# Mutations in a minibinder designed against FliN

The target is the flagellar motor switch protein FliN from a Gemmatimonadota bacterium.

Target sequence: MATSKAKQKPAPARSDTVPTQIGLTMSVELGRAKITLDDALTYTEQSVIELDKLVGEPVNILVNGTLFARGEVMTVDEKFGVQVVEVLDPDSKEADNA

Starting binder sequence: GLRVEHEDPNGEAMIVEADGDVIEFKLSLWFENGRQVPNGVPPPGSRDRSPFTVRLIKDDIDVEYEMERYFDPDENRYKIEVLRVRRR

Here is the predicted structure of the unmutated complex.
Amino acid sequence: MATSKAKQKPAPARSDTVPTQIGLTMSVELGRAKITLDDALTYTEQSVIELDKLVGEPVNILVNGTLFARGEVMTVDEKFGVQVVEVLDPDSKEADNA
Amino acid sequence: GLRVEHEDPNGEAMIVEADGDVIEFKLSLWFENGRQVPNGVPPPGSRDRSPFTVRLIKDDIDVEYEMERYFDPDENRYKIEVLRVRRR
């Protein structure tokens, strides 16, 4: 993920009276697990639930709660980064929602 | 129907929802303006564990779970371990 541009000049003067805050909330799904209530009722201390994705498999990327893309998660300098692999058509997605 | 309540002291790293009698756990990273928001997800290679709770309620069932999420380096996946179960 490369968000730091060394020479970034934001547009400091906005003439409209309504503030437009450019805030992007992106979430990256690292994995999911589905269990039934019946299964959950069998759980005790030390029971383990495995999430369905290995680190390195393509993950779902959501923007403001809407499925946007699939990508790959990587570690860069002790931080998570994400590289987009495929941008998805939001109107055609039936599989995952957020 | 089944109702799920969950509490995550580190925000929304773990989202837990019910669909009928199926409970779905979703583990997510969050980024705001291109920067990761610290949300308690241990990176791969970390030995940290991150707690959260889940409460399942249906009819006469009311069960609360204390849980931890962590990365398993041997299997290269994230996991959830149950620490405690309280039946009410």

All structures and binding outcomes described here are computed, not measured.

## 1. L29→Q, Y65→F, Y78→L, V82→S

In the starting binder, L29 packs against target L30 and F80, Y65 against target A40, Y78 against target L30, L51 and V55, and V82 against target Y43, T44 and S47. Predicted affinity after these mutations stands level with that of the running best, the starting design.

Q29 loses target L30, L78 loses target V55, and S82 keeps only backbone hydrogen bonds. F65, lacking a hydroxyl, loses a hydrogen bond to target A40 but reaches target Y43. New packing from binder V41 and E81 may compensate.

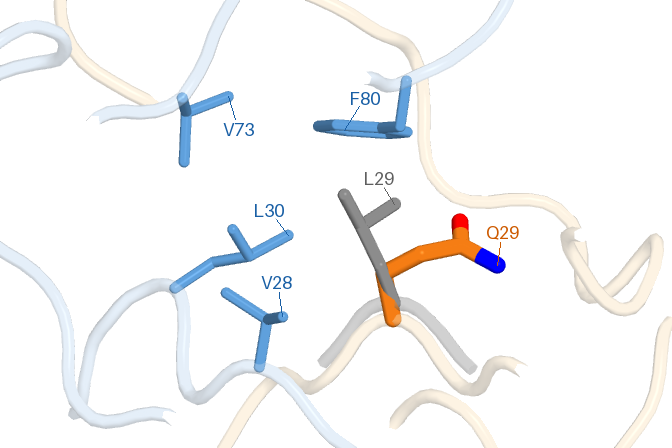
Binder L29→Q near target V28, L30, V73 and F80, with the old side chain gray, the new one orange and target residues blue. Dashes in these pictures mark polar contacts in a single prediction; the text follows the consensus of the predictions, so the two can differ.

## 2. L27→S, L56→Y, Y78→E, R84→N

Binder L27 and Y78 both contact target L30 and L51, while L56 and R84 only graze the target. The predicted effect on binding is null, and the starting design stays.

S27 and E78 give up packing on target L30 but keep their backbone hydrogen bonds. The larger Y56 reaches target L37 and A40, possibly offsetting the loss.

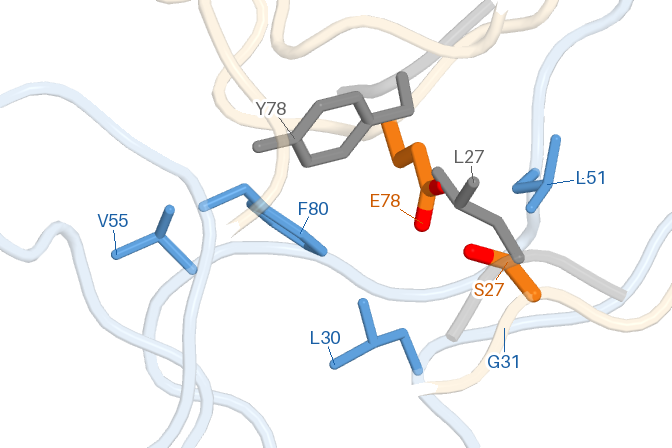
Binder L27→S and Y78→E near target L30, G31, L51, V55 and F80.

## 3. I23→F, K58→E, Y70→F, E75→Q

Binder I23 rests on target I35 and L37, and K58 on target L37. Y70 skims target V48, and E75 lies near the like-charged target E50. The computed binding verdict is neutral, so nothing is carried forward.

F23 trades target L37 for A40, E58 keeps target L37, and Q75 removes the like-charge pairing. These exchanges may roughly cancel.

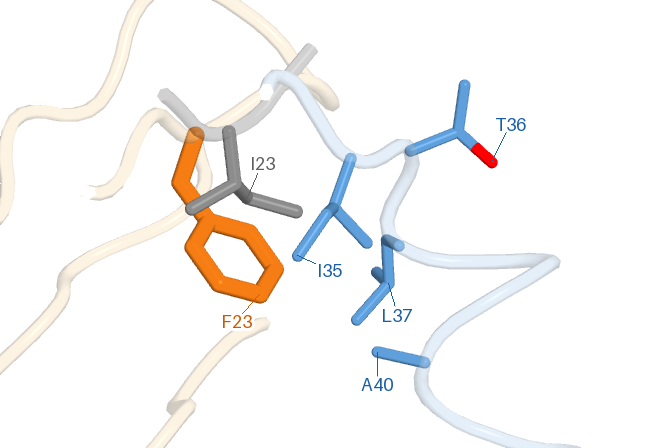
Binder I23→F near target I35, T36, L37 and A40.

## 4. V22→T

Binder V22 packs against target K34. Predicted affinity is about equal to that of the running best, which is retained.

T22 keeps the contact, probably because threonine shares valine's size and branched shape.

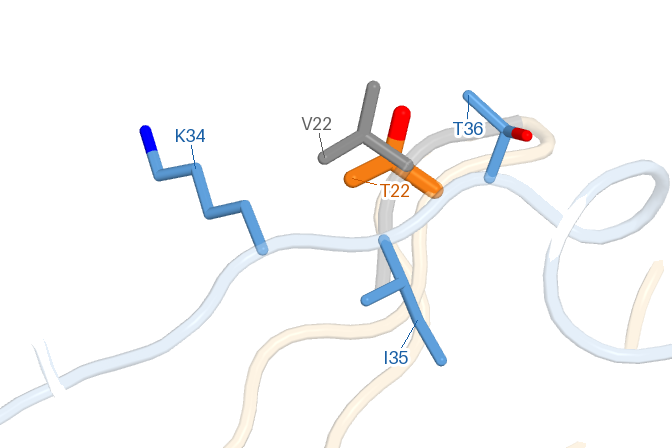
Binder V22→T near target K34, I35 and T36.

## 5. S28→W, W30→V, N33→Q, V82→H

Binder S28 makes little contact, W30 covers target T25 and S27, N33 hydrogen-bonds to the backbone of target L24, and V82 meets target Y43, T44 and S47. The modelled effect on binding is null, and the mutant is set aside.

V30 and Q33 largely lose contact, while W28 spreads over target S27, V28, E29 and L62, and H82 reaches target I49. The new tryptophan may make up for the old one.

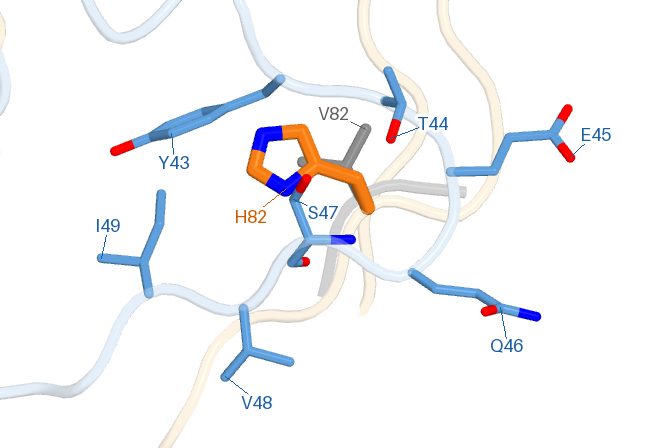
Binder V82→H near target residues Y43 through I49.

## 6. F31→W

Binder F31 shares a backbone hydrogen bond with target M26 and packs against target M26, V28 and V82. The predicted verdict on binding is favorable, and this mutant becomes the running best.

W31 keeps those contacts and adds target F80, while neighboring binder E32 gains a hydrogen bond to target T25. The larger indole ring probably fills this hydrophobic patch more completely.

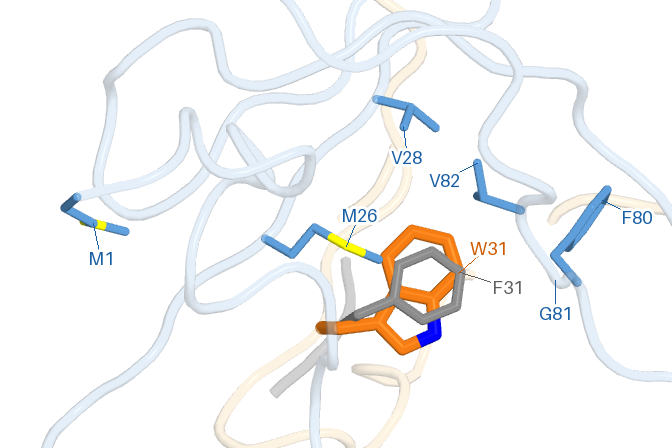
Binder F31→W near target M26, V28, F80, G81 and V82.

## 7. V22→T

In the binder carrying W31, V22 still lies against target K34. Predicted affinity after V22→T falls below that of the running best, so valine stays.

T22 again keeps the contact, although binder E24 stops packing on target R32. The contacts do not clearly explain why this mutation is tolerated in one background and not the other.

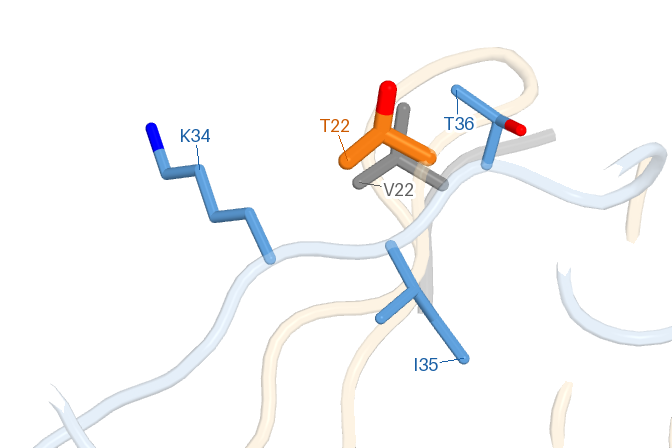
Binder V22→T beside target K34, I35 and T36.

## 8. F25→K, E32→Y, Y65→D, E81→D

Binder F25 packs against target I35 and I49, E32 hydrogen-bonds to target T25, Y65 contacts target A40, and E81 contacts target Q46. The predicted effect on binding is strongly unfavorable, and the mutant is discarded.

All these side-chain contacts fade. A charged lysine beside the target's isoleucines is a plausible cause, but no mutation is isolated.

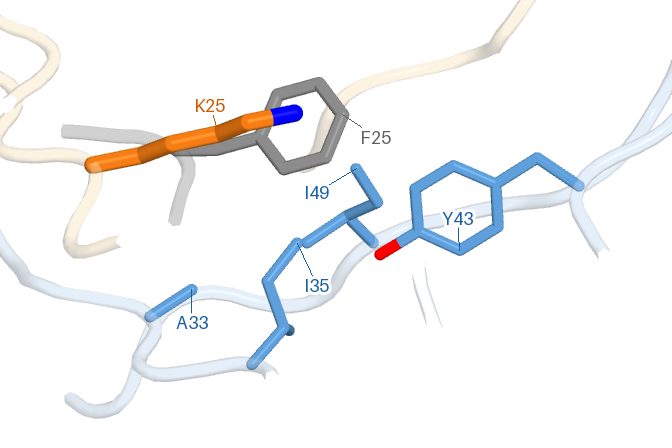
Binder F25→K near target A33, I35, Y43 and I49.

## 9. E12→R, K26→R, P43→L, R47→D

Binder K26 lies against the like-charged target R32, and P43 against target T75 and F80. E12 and R47 have no stable target contact. The computed binding verdict is favorable, and all four mutations join W31 in the running best.

L43 extends the loop's packing to target E78, R26 behaves like the lysine, and R12 and D47 remain unengaged. The added packing may help, but the gain belongs to the set. W31 loses target F80, so that contact appears dispensable.

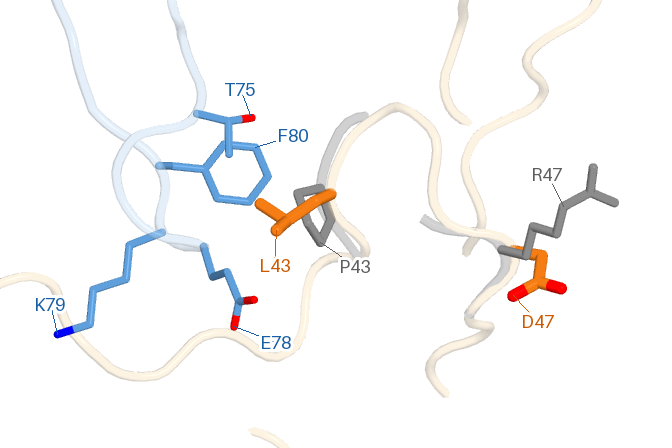
Binder P43→L and R47→D, shown with target T75, E78, K79 and F80.

## 10. S28→F, W30→T, R77→T, E81→T

Binder S28 brushes target E29, W30 covers target T25 and S27, R77 lies along target E50 and L54, and E81 meets target Q46. Predicted affinity stands below that of the running best, which is kept.

F28 packs on target E29 and T81 retains target Q46, but T30 and T77 lose their packing. Threonine is probably too short to replace these large side chains.

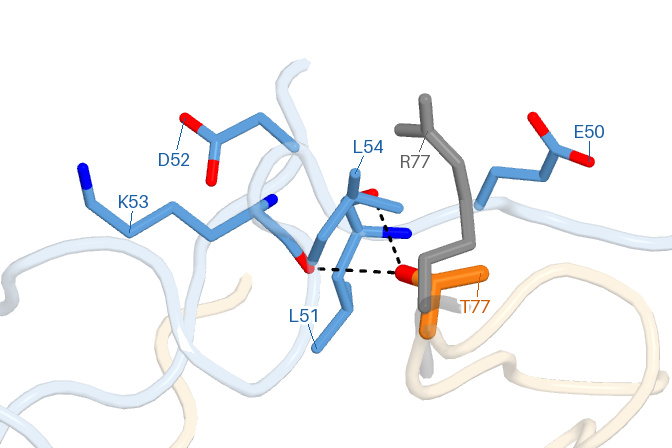
Binder R77→T near target E50, L51, D52, K53 and L54.

## 11. D21→F, R26→E, L29→Y, E75→T

Binder D21 shares a backbone hydrogen bond with target L37, and L29 packs against target L30 and F80. R26 and E75 sit near like charges, target R32 and E50 respectively. The modelled effect on binding is strongly unfavorable, so none is adopted.

E26 forms a salt bridge with target R32 but approaches the like-charged target E29. Y29 keeps leucine's partners, yet binder W31 loses target V82 and binder E32 loses target T25. The bulkier tyrosine may disturb this end of the strand.

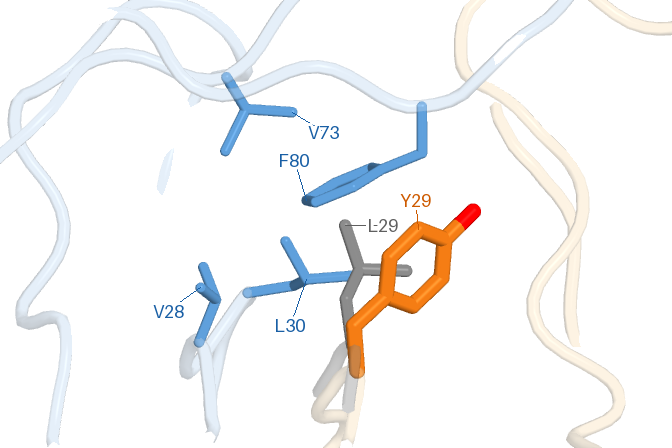
Binder L29→Y near target V28, L30, V73 and F80.

## 12. F25→Q, L29→F, E75→Q, I80→Y

Binder F25 contacts target I35 and I49, L29 contacts target L30 and F80, E75 lies near target E50, and I80 packs on target I49. The predicted verdict on binding is unfavorable, leaving the running best unchanged.

F29 adds target V28 and Y80 adds target L51, but Q25 loses both isoleucines. As with K25, a polar side chain seems poorly suited here, though neither is tested alone.

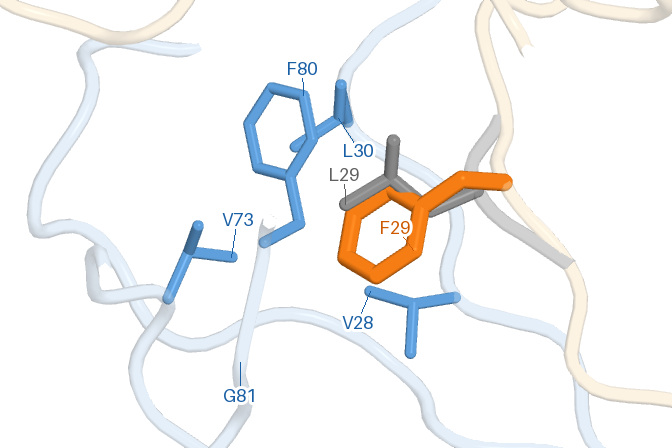
Binder L29→F near target V28, L30, V73, F80 and G81.

## 13. L29→A

Binder L29 sits against target L30 and F80. Predicted affinity after L29→A drops below that of the running best, so leucine stays.

A29 no longer reaches target L30, and nearby binder contacts shift. A methyl group probably underfills the site. Q29 also loses target L30, in a mutant with unchanged predicted binding, so side-chain size may matter more than that particular contact.

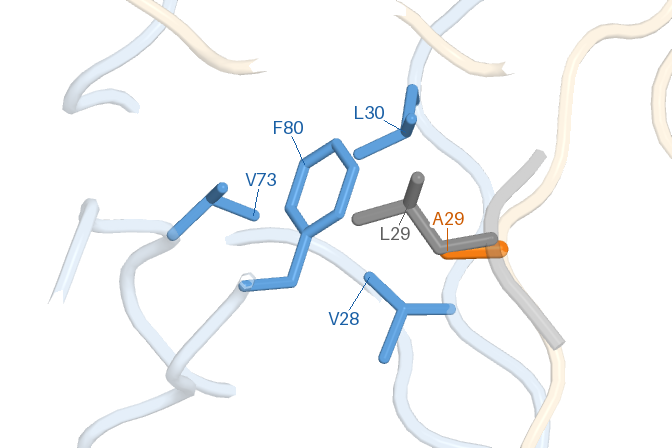
Binder L29→A near target V28, L30, V73 and F80.

## 14. V41→A, L56→Y, I80→K, E81→T

Binder V41 packs on target F80, I80 on target I49, and E81 on target Q46, while L56 grazes target L37 and A40. The computed effect on binding is strongly unfavorable, and the mutant is dropped.

The complex cannot be modelled reliably, so the new contacts are unknown. A lysine charge buried against target I49 is one possible cause.

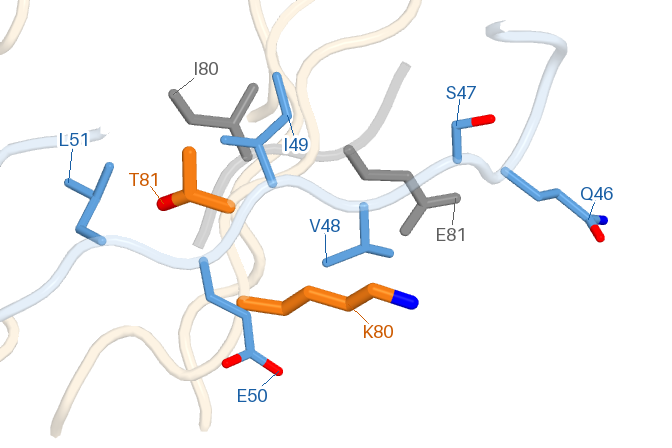
Binder I80→K and E81→T, overlaid on the earlier design's pose, near target Q46 through L51.

## 15. L83→V

Binder L83 makes only marginal contact with target E45. The predicted binding verdict is neutral, and the running best is retained.

V83 is equally peripheral, which probably explains the tolerance.

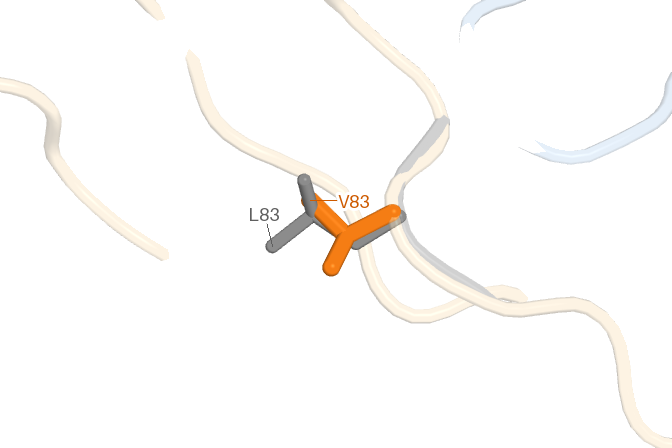
Binder L83→V, with no target residue close enough to draw.

## 16. V22→M, P42→Y, I80→Y, V82→L

Binder V22 contacts target K34, P42 skims target F80, I80 packs on target I49, and V82 meets target Y43, T44 and S47. Predicted affinity stands far below that of the running best, and the mutant is rejected.

M22 adds target I35 and T36, Y80 adds target L51, and L82 keeps valine's partners, while binder E32 loses target T25. Every new side chain is larger, so crowding is possible, but the contacts do not explain so large a drop.

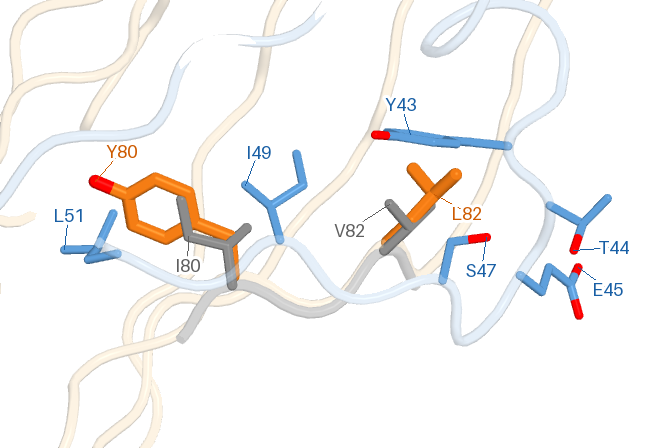
Binder V82→L and I80→Y near target Y43, T44, S47, I49 and L51.

## Final design and target preferences

The overall best is mutant 9, carrying E12→R, K26→R, F31→W, P43→L and R47→D. Its interface is modelled with confidence, and its predicted binding is far better than that of the starting design.

Final binder sequence: GLRVEHEDPNGRAMIVEADGDVIEFRLSLWWENGRQVPNGVPLPGSDDRSPFTVRLIKDDIDVEYEMERYFDPDENRYKIEVLRVRRR

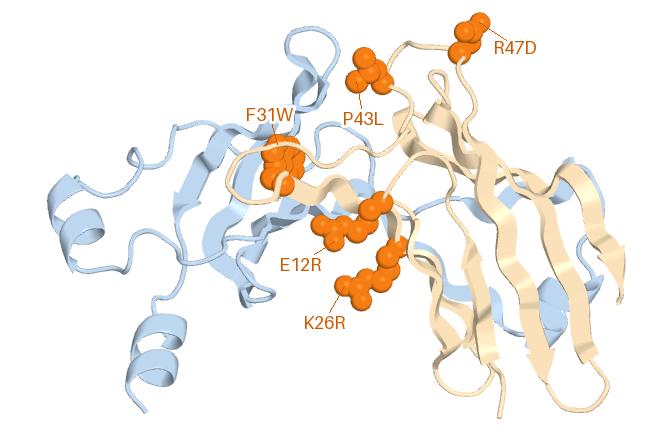
The final complex, with the target pale blue, the binder pale orange and side chains that differ from the start as orange spheres.

The predictions favor a binder that pairs backbone to backbone with the target's strands: binder residues 21–33 along target L24–L37, and binder residues 76–82 along target Q46–V55. Hydrophobic side chains pack across this framework. The clearest preferences, each tested alone, are tryptophan over phenylalanine at binder position 31, against target M26, V28 and V82, and leucine over alanine at 29, against target L30 and F80. Valine is the safer choice at 22.

Combined mutants suggest keeping binder F25 and I80 against the target's isoleucines, L43 near target T75, E78 and F80, and the long R77 along target E50 and L54. Binder E32's hydrogen bond to target T25 is also missing from several mutants with weaker predicted binding. Positions 27, 78 and 82 tolerate some smaller or polar residues in combination, and position 83 accepts valine.

The predictions disfavor mutants with polar or charged residues at binder position 25, lysine or tyrosine at 80, or aromatic rings at 29, although none of these is isolated. Extra contacts or a new salt bridge do not guarantee better predicted binding.